A single phenylalanine sits among the hydrophobic helical residues of the binding site on this target, a DUF6457 domain-containing protein from Actinomycetes.

Target sequence, possibly one domain of the protein: MTPDAPDPNPNRNPNPPAPADLDAWVAEIAAELGLDPADVPVGDILDLTRRVAHGVARPAGPVTAFMVGLAVGRGTATGTASEVADRIGTRANG

Starting minibinder, 94 residues: SPSEEDLKEIKKIVAQIEALIAELIKIKKKIVKNGGKMDKKIIKKIIKILIKIDKKLEKLEELSDDDDGQFTIKKTIIFIFILGLYLGKVEKNN

A model of the two together, with the target as the first chain:
């Protein structure tokens, strides 16, 4: 998945993953693609995929995450990515 | 408590996820080369790959609930969202 992270830490193993590591990785990918990291609401997207899994909606998180991103990127979604994710996640639980 | 067999299966699943991500990256490059245009055929191809990723993530979560497994799942989901966001913006701007 991460195209340019072949050796993220020589001391790693086990990797104690932390929000900072994920946030740093997101910032790198966003910068590489010319995206504003503020447009990537990590917590809200992860919450969406968790809600979809618990609501037994299929296909689950990856398809939903892609479609939300696509709609927001196209400018066809109502609201921010966080607002769209919240609405879809509420419907999946509901 | 993962067994040696479970650890081997986890490593295999992670490699399969990475291969599927590489397929998505190839499709992204084709879309960008073609001026950002995404017809129904290419979107269906992306969704088929995302469904395969979903199945692998589900199996990974089943075999591993440790921090490394959860980090892989989170990174994969966020990457897919970023991919959608990026492609949507590229299509909109062309």
């Amino acid at each position: 998945m991460t195209p340019d992270a072949p050796d993220p830490n020589p001391n790693r193993n086990p990797n104690p993953p932390a929000p900072a590591d994920l946030d740093a990785w997101v910032a790198e990918i966003a910068a590489e693609l010319g995206l504003d990291p503020a447009d990537v609401p990590v917590g809200d997207i992860l919450d969406l995929t968790r809600r979809v899994a618990h609501g037994v909606a299929r296909p689950a998180g990856p398809v939903t995450a892609f479609m939300v991103g696509l709609a927001v990127g196209r400018g066809t979604a109502t609201g921010t990515a966080s607002e769209v994710a919240d609405r879809i996640g509420t419907r999946a639980n509901g | 408590s993962p067994s040696e067999e479970d650890l081997k299966e986890i490593k295999k699943i992670v490699a399969q996820i990475e291969a599927l991500i590489a397929e998505l990256i190839k499709i992204k490059k084709k879309i960008v080369k073609n001026g950002g245009k995404m017809d129904k055929k290419i979107i269906k191809k992306i969704i088929k790959i995302l469904i395969k990723i979903d199945k692998k993530l589900e199996k990974l979560e089943e075999l591993s609930d440790d921090d490394d497994g959860q980090f892989t799942i989170k990174k994969t989901i966020i990457f897919i969202f970023i991919l959608g966001l990026y492609l949507g913006k590229v299509e909109k701007n062309n």

All structures and binding outcomes here are computed, not measured. Each variant is made from the best design so far, the incumbent, and compared with it. Substitutions are always in the binder.

Problem: How do D68E and F81V, both in helix 3, fare together?

Solution: Predicted affinity falls. Binder F81 fills a pocket lined by target V40, P41, I45, A65, V68, G69 and A81, whereas valine reaches only I45 and A65. Position 68 has little contact either way, so the underfilled pocket is the likelier cause.

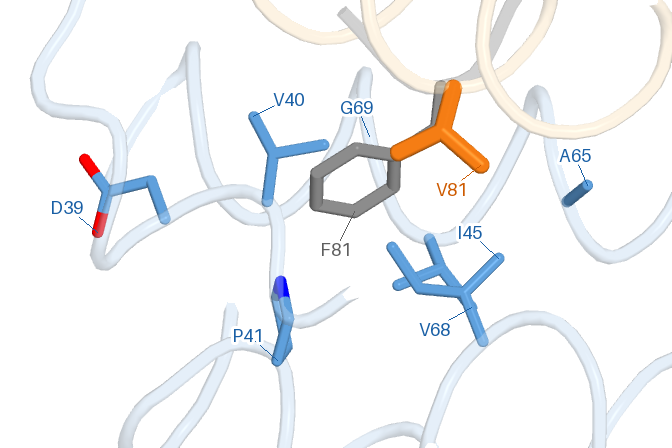
F81V, old side chain gray and new orange, with target residues including I45, A65 and V68 in blue. These views use one predicted model apiece and draw its polar contacts as dashes; the description keeps to bonds found in a majority of the models.

Problem: What follows from D67N with G84K in helix 3?

Solution: Predicted affinity falls sharply, and the complex cannot be modelled with confidence. Binder D67 has no stable contact, but G84 grazes target F66, G69 and L70, where a lysine probably lacks room.

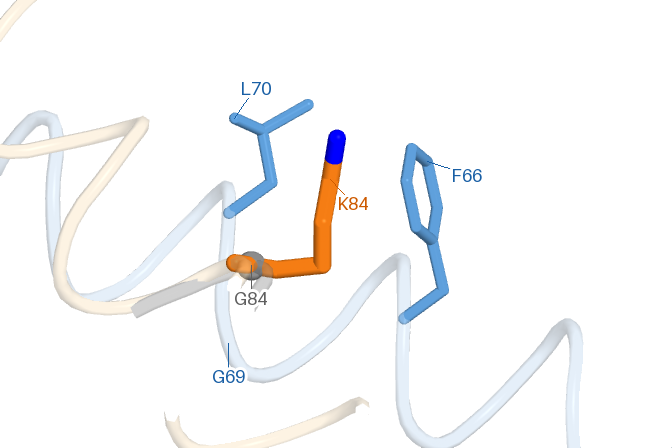
G84K beside target F66, G69 and L70.

Problem: What does G69V do in helix 3?

Solution: It comes out ahead in the prediction and becomes the incumbent. Neither residue steadily touches the target, yet binder E18, I21 and I25 gain packing against target N11, N9 and D7, respectively. Replacing flexible glycine may steady the binder, though local contacts offer no explanation.

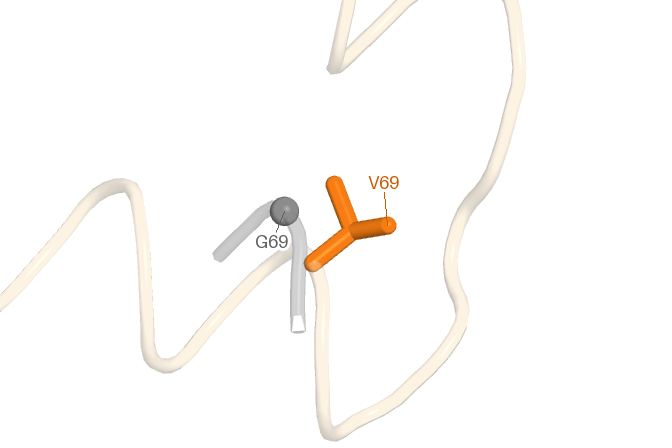
G69V, with no target residue near enough to draw.

Problem: How does G84Q compare?

Solution: Predicted affinity falls. Glutamine rests against target F66, G69 and L70, but glycine's backbone hydrogen bond to L70 disappears, as do salt bridges to target R58. As with lysine, a side chain here probably holds the helices apart.

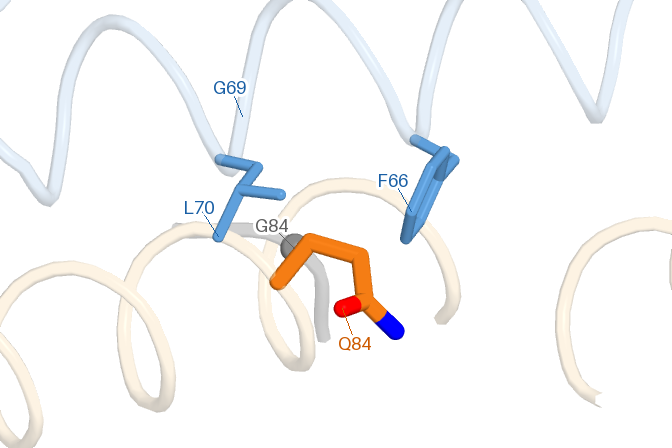
G84Q facing target F66, G69 and L70.

Problem: What about I80L with E91D in helix 3?

Solution: The variant comes out behind in the prediction. Binder I80 touches target P62 and F66, while leucine keeps only P62. Aspartate preserves the salt bridge to target R74, so suspicion falls on leucine's different branching, although neither substitution is tested alone.

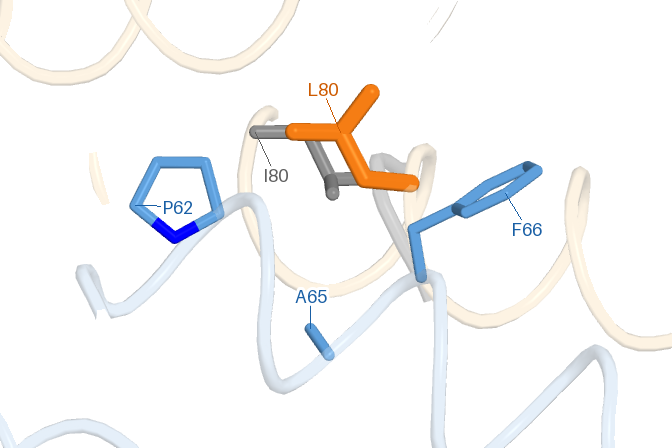
I80L near target P62, A65 and F66.

Problem: How does K92Y, late in helix 3, perform?

Solution: Predicted affinity holds about level, and the incumbent stays. Both side chains lie against target R74. The salt bridge from binder D54 to target R58 goes without evident cost.

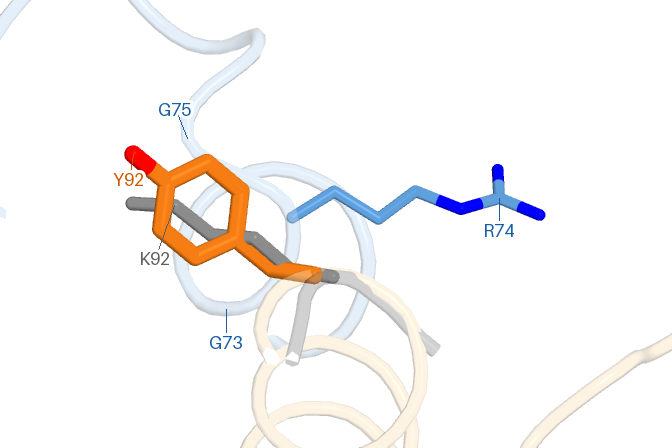
K92Y beside target G73, R74 and G75.

Problem: What is the effect of I51L in helix 2?

Solution: Predicted affinity falls. Leucine packs against target V63, which isoleucine only brushes, but salt bridges from binder K29 to target D7 and from binder D54 and E61 to target R58 are lost. The closer local fit may shift the helix.

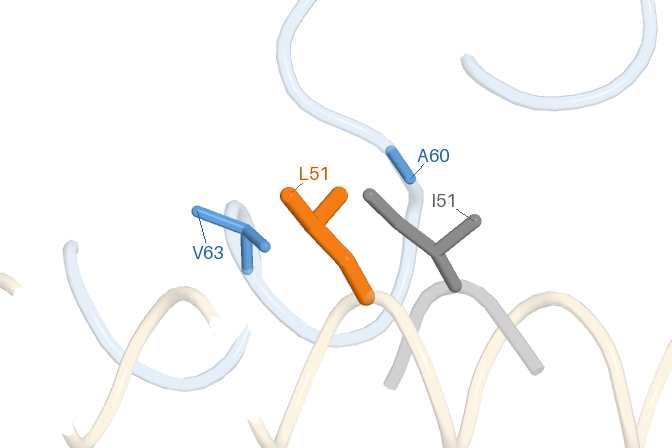
I51L with target A60 and V63.

Problem: How do I25V in helix 1 and E61S in helix 2 fare?

Solution: The pair comes out behind in the prediction. Both shorter side chains lose their partners: target D7 and N9 for position 25, and the salt bridge to target R58 for position 61. Either loss could be responsible.

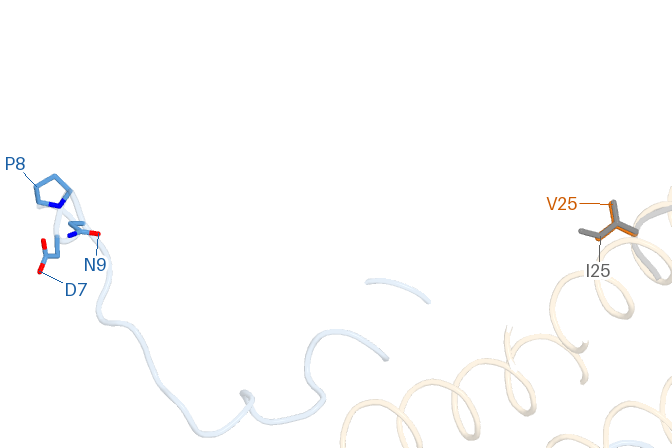
I25V near target D7, P8 and N9.

Problem: What does E61A do alone?

Solution: Predicted affinity falls. Alanine cannot pair with target R58, and binder D54 loses its bridge to that arginine too. Together with the serine variant, this suggests that a negative charge is useful here.

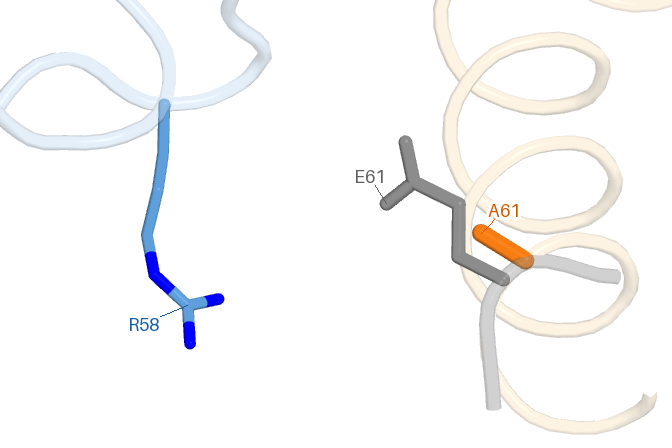
E61A opposite target R58.

Problem: How does G88N in helix 3 compare?

Solution: It comes out far behind in the prediction. Glycine only skims target L70, G73 and R74, while asparagine packs against them and hydrogen bonds to R74 and the L70 backbone. However, distant contacts with target D7, N11 and R58 are lost, suggesting that the added bulk displaces the binder.

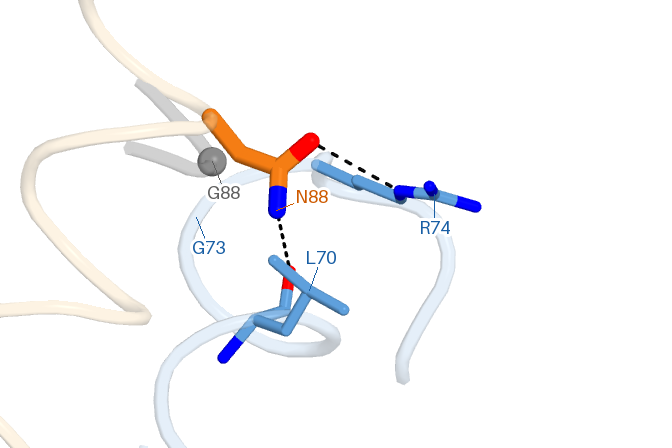
G88N among target L70, G73 and R74.

Problem: What follows from K28A in helix 1 with I77W in helix 3?

Solution: Predicted affinity rises sharply, and both substitutions join G69V in the incumbent. Tryptophan meets the same target residues as isoleucine, L46 and T49, perhaps covering them more fully with its broad ring. Alanine gives up a salt bridge to target D7, with which binder I25 and K29 also lose contact. Tryptophan is the more plausible contributor, but its effect is not isolated.

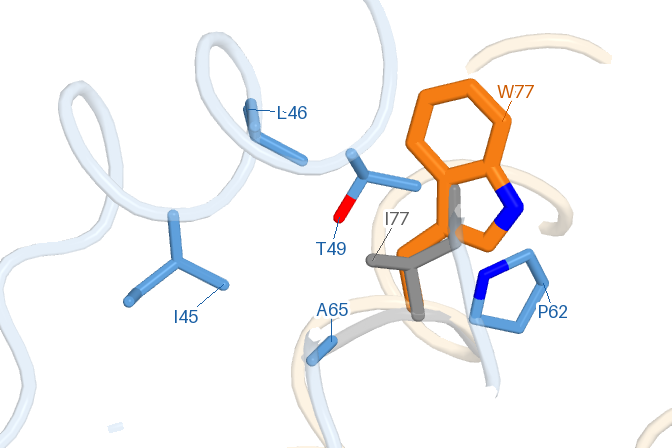
I77W with target I45, L46, T49, P62 and A65.

Problem: What does I17R do in helix 1?

Solution: The prediction is about even, so I17 stays. Isoleucine merely grazes target N11 and arginine finds no lasting partner, leaving little at stake.

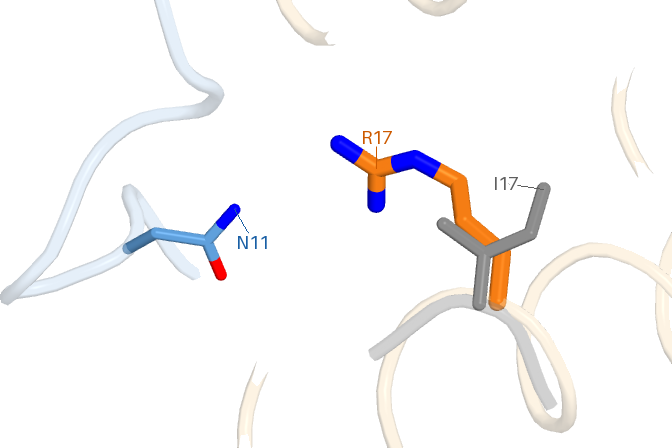
I17R near target N11.

Problem: And V14L, in the same helix?

Solution: Predicted affinity is essentially unchanged, and V14 is kept. Only a marginal contact with target N11 disappears.

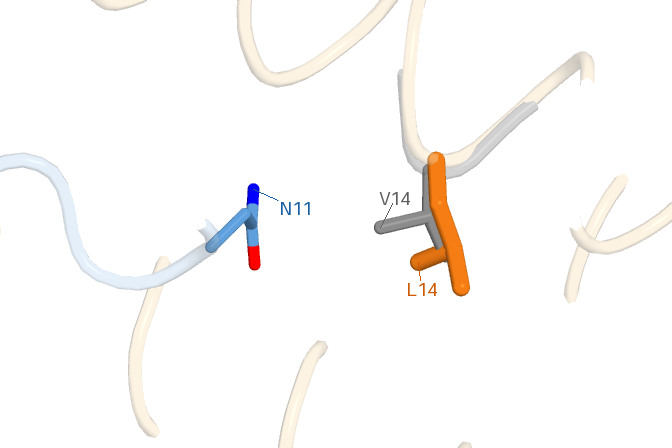
V14L near target N11.

Problem: How does K74E with W77I in helix 3 fare?

Solution: Predicted affinity falls steeply. Position 74 still touches target L46, and position 77 still touches L46 and T49, although binder L83 loses target F66. The result fits a benefit from tryptophan's bulk, but the charge reversal at 74 could also contribute.

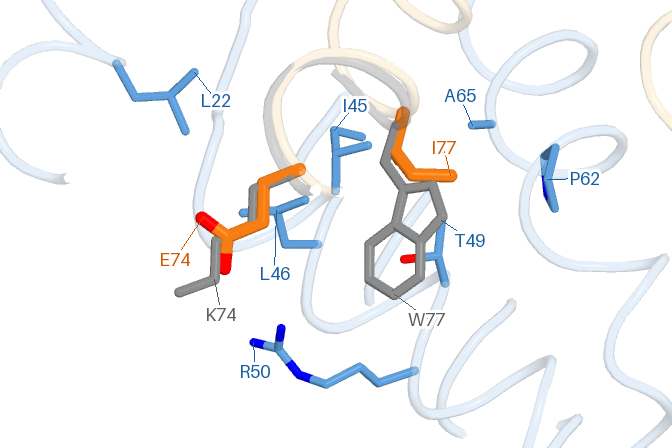
W77I and K74E with target residues including L22, L46, T49 and R50.

Problem: What is the effect of M38I, in a binder loop?

Solution: The variant roughly ties in the prediction and is not adopted. Methionine packs against target L70, whereas isoleucine only brushes L70 and R74, so this contact seems to matter little.

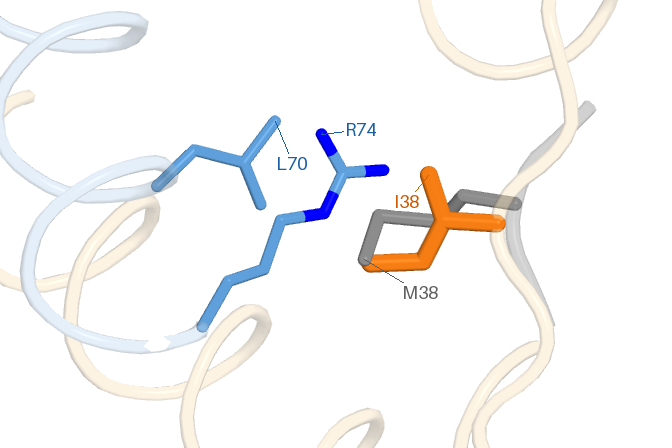
M38I beside target L70 and R74.

Problem: How does F81W compare?

Solution: Predicted affinity stays about the same, and the incumbent keeps F81. Tryptophan trades target V40 and P41 for L48, V72 and A85, and hydrogen bonds to the backbone of target D39. The pocket appears to accept either large aromatic ring.

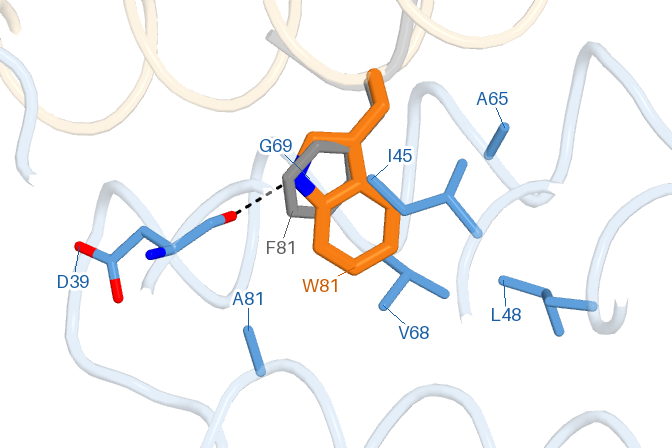
F81W among target residues including D39, I45, L48 and V68.

Problem: What does F71K do in helix 3?

Solution: It finishes about level in the prediction and is not carried forward. Phenylalanine lies against target D21 and L22, while lysine scarcely reaches P19 and D21. This ring appears dispensable.

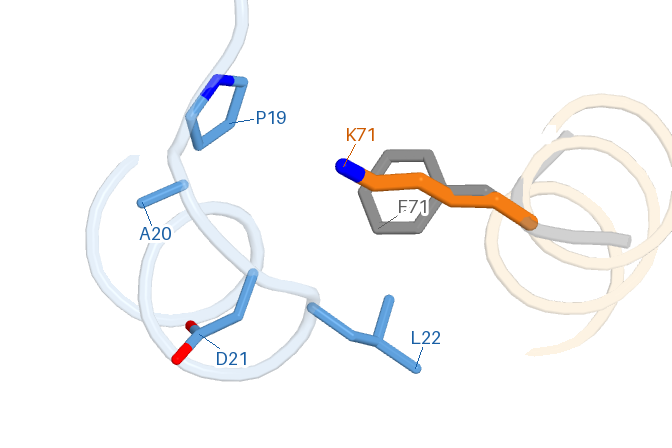
F71K by target P19, A20, D21 and L22.

Problem: How does neighbouring T72I perform?

Solution: Predicted affinity holds steady, leaving the incumbent in place. Polar threonine and nonpolar isoleucine both make only glancing contact with target N11, which may explain the indifference.

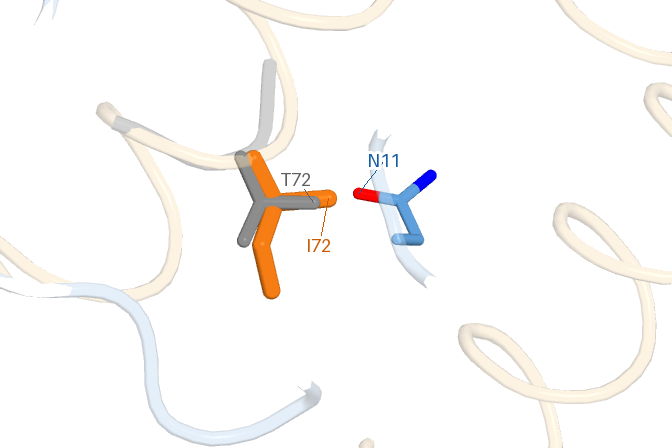
T72I near target N11.

The best design overall carries K28A, G69V and I77W. It comes out far ahead of the start in the prediction, with a confidently modelled interface.

Final sequence: SPSEEDLKEIKKIVAQIEALIAELIKIAKKIVKNGGKMDKKIIKKIIKILIKIDKKLEKLEELSDDDDVQFTIKKTWIFIFILGLYLGKVEKNN

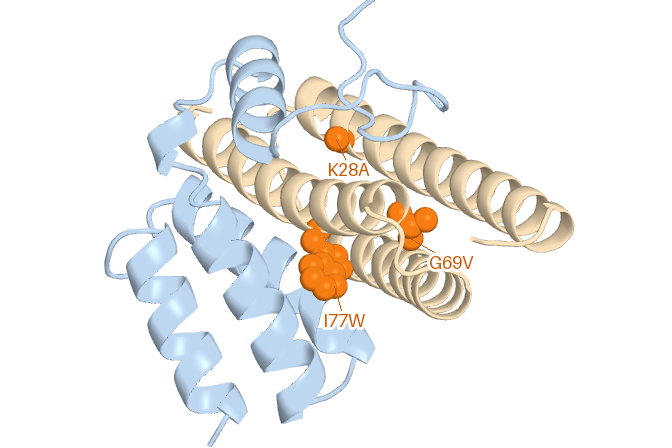
The final complex, target pale blue and binder pale orange, with the side chains from K28A, G69V and I77W as orange spheres.

The predictions favor a binder whose helix 3 carries the interface with a largely hydrophobic face. That means a large aromatic at 81 for the pocket around target I45, A65 and V68, probably tryptophan at 77 over target L46 and T49, and probably isoleucine at 80 against target P62 and F66. Valine is preferred to glycine at binder position 69, apparently for indirect reasons. Binder I46, L50, I78, I82, L83 and L85 add nonpolar packing, though no variant tests them.

Around this core, the predictions favor glutamate at 61 facing target R58. The modelled interface also pairs binder D54, K89 and E91 with target R58, D39 and R74, respectively, while helix 1 lies along the target's N-terminal loop. Binder positions 14, 17, 38, 71, 72 and 92 tolerate the substitutions tried. The changes to avoid, by prediction, are shrinking 81, removing the acid at 61, placing leucine at 51 and, above all, replacing the glycines at 84 and 88, where the two proteins seem to approach too closely for a bulky side chain.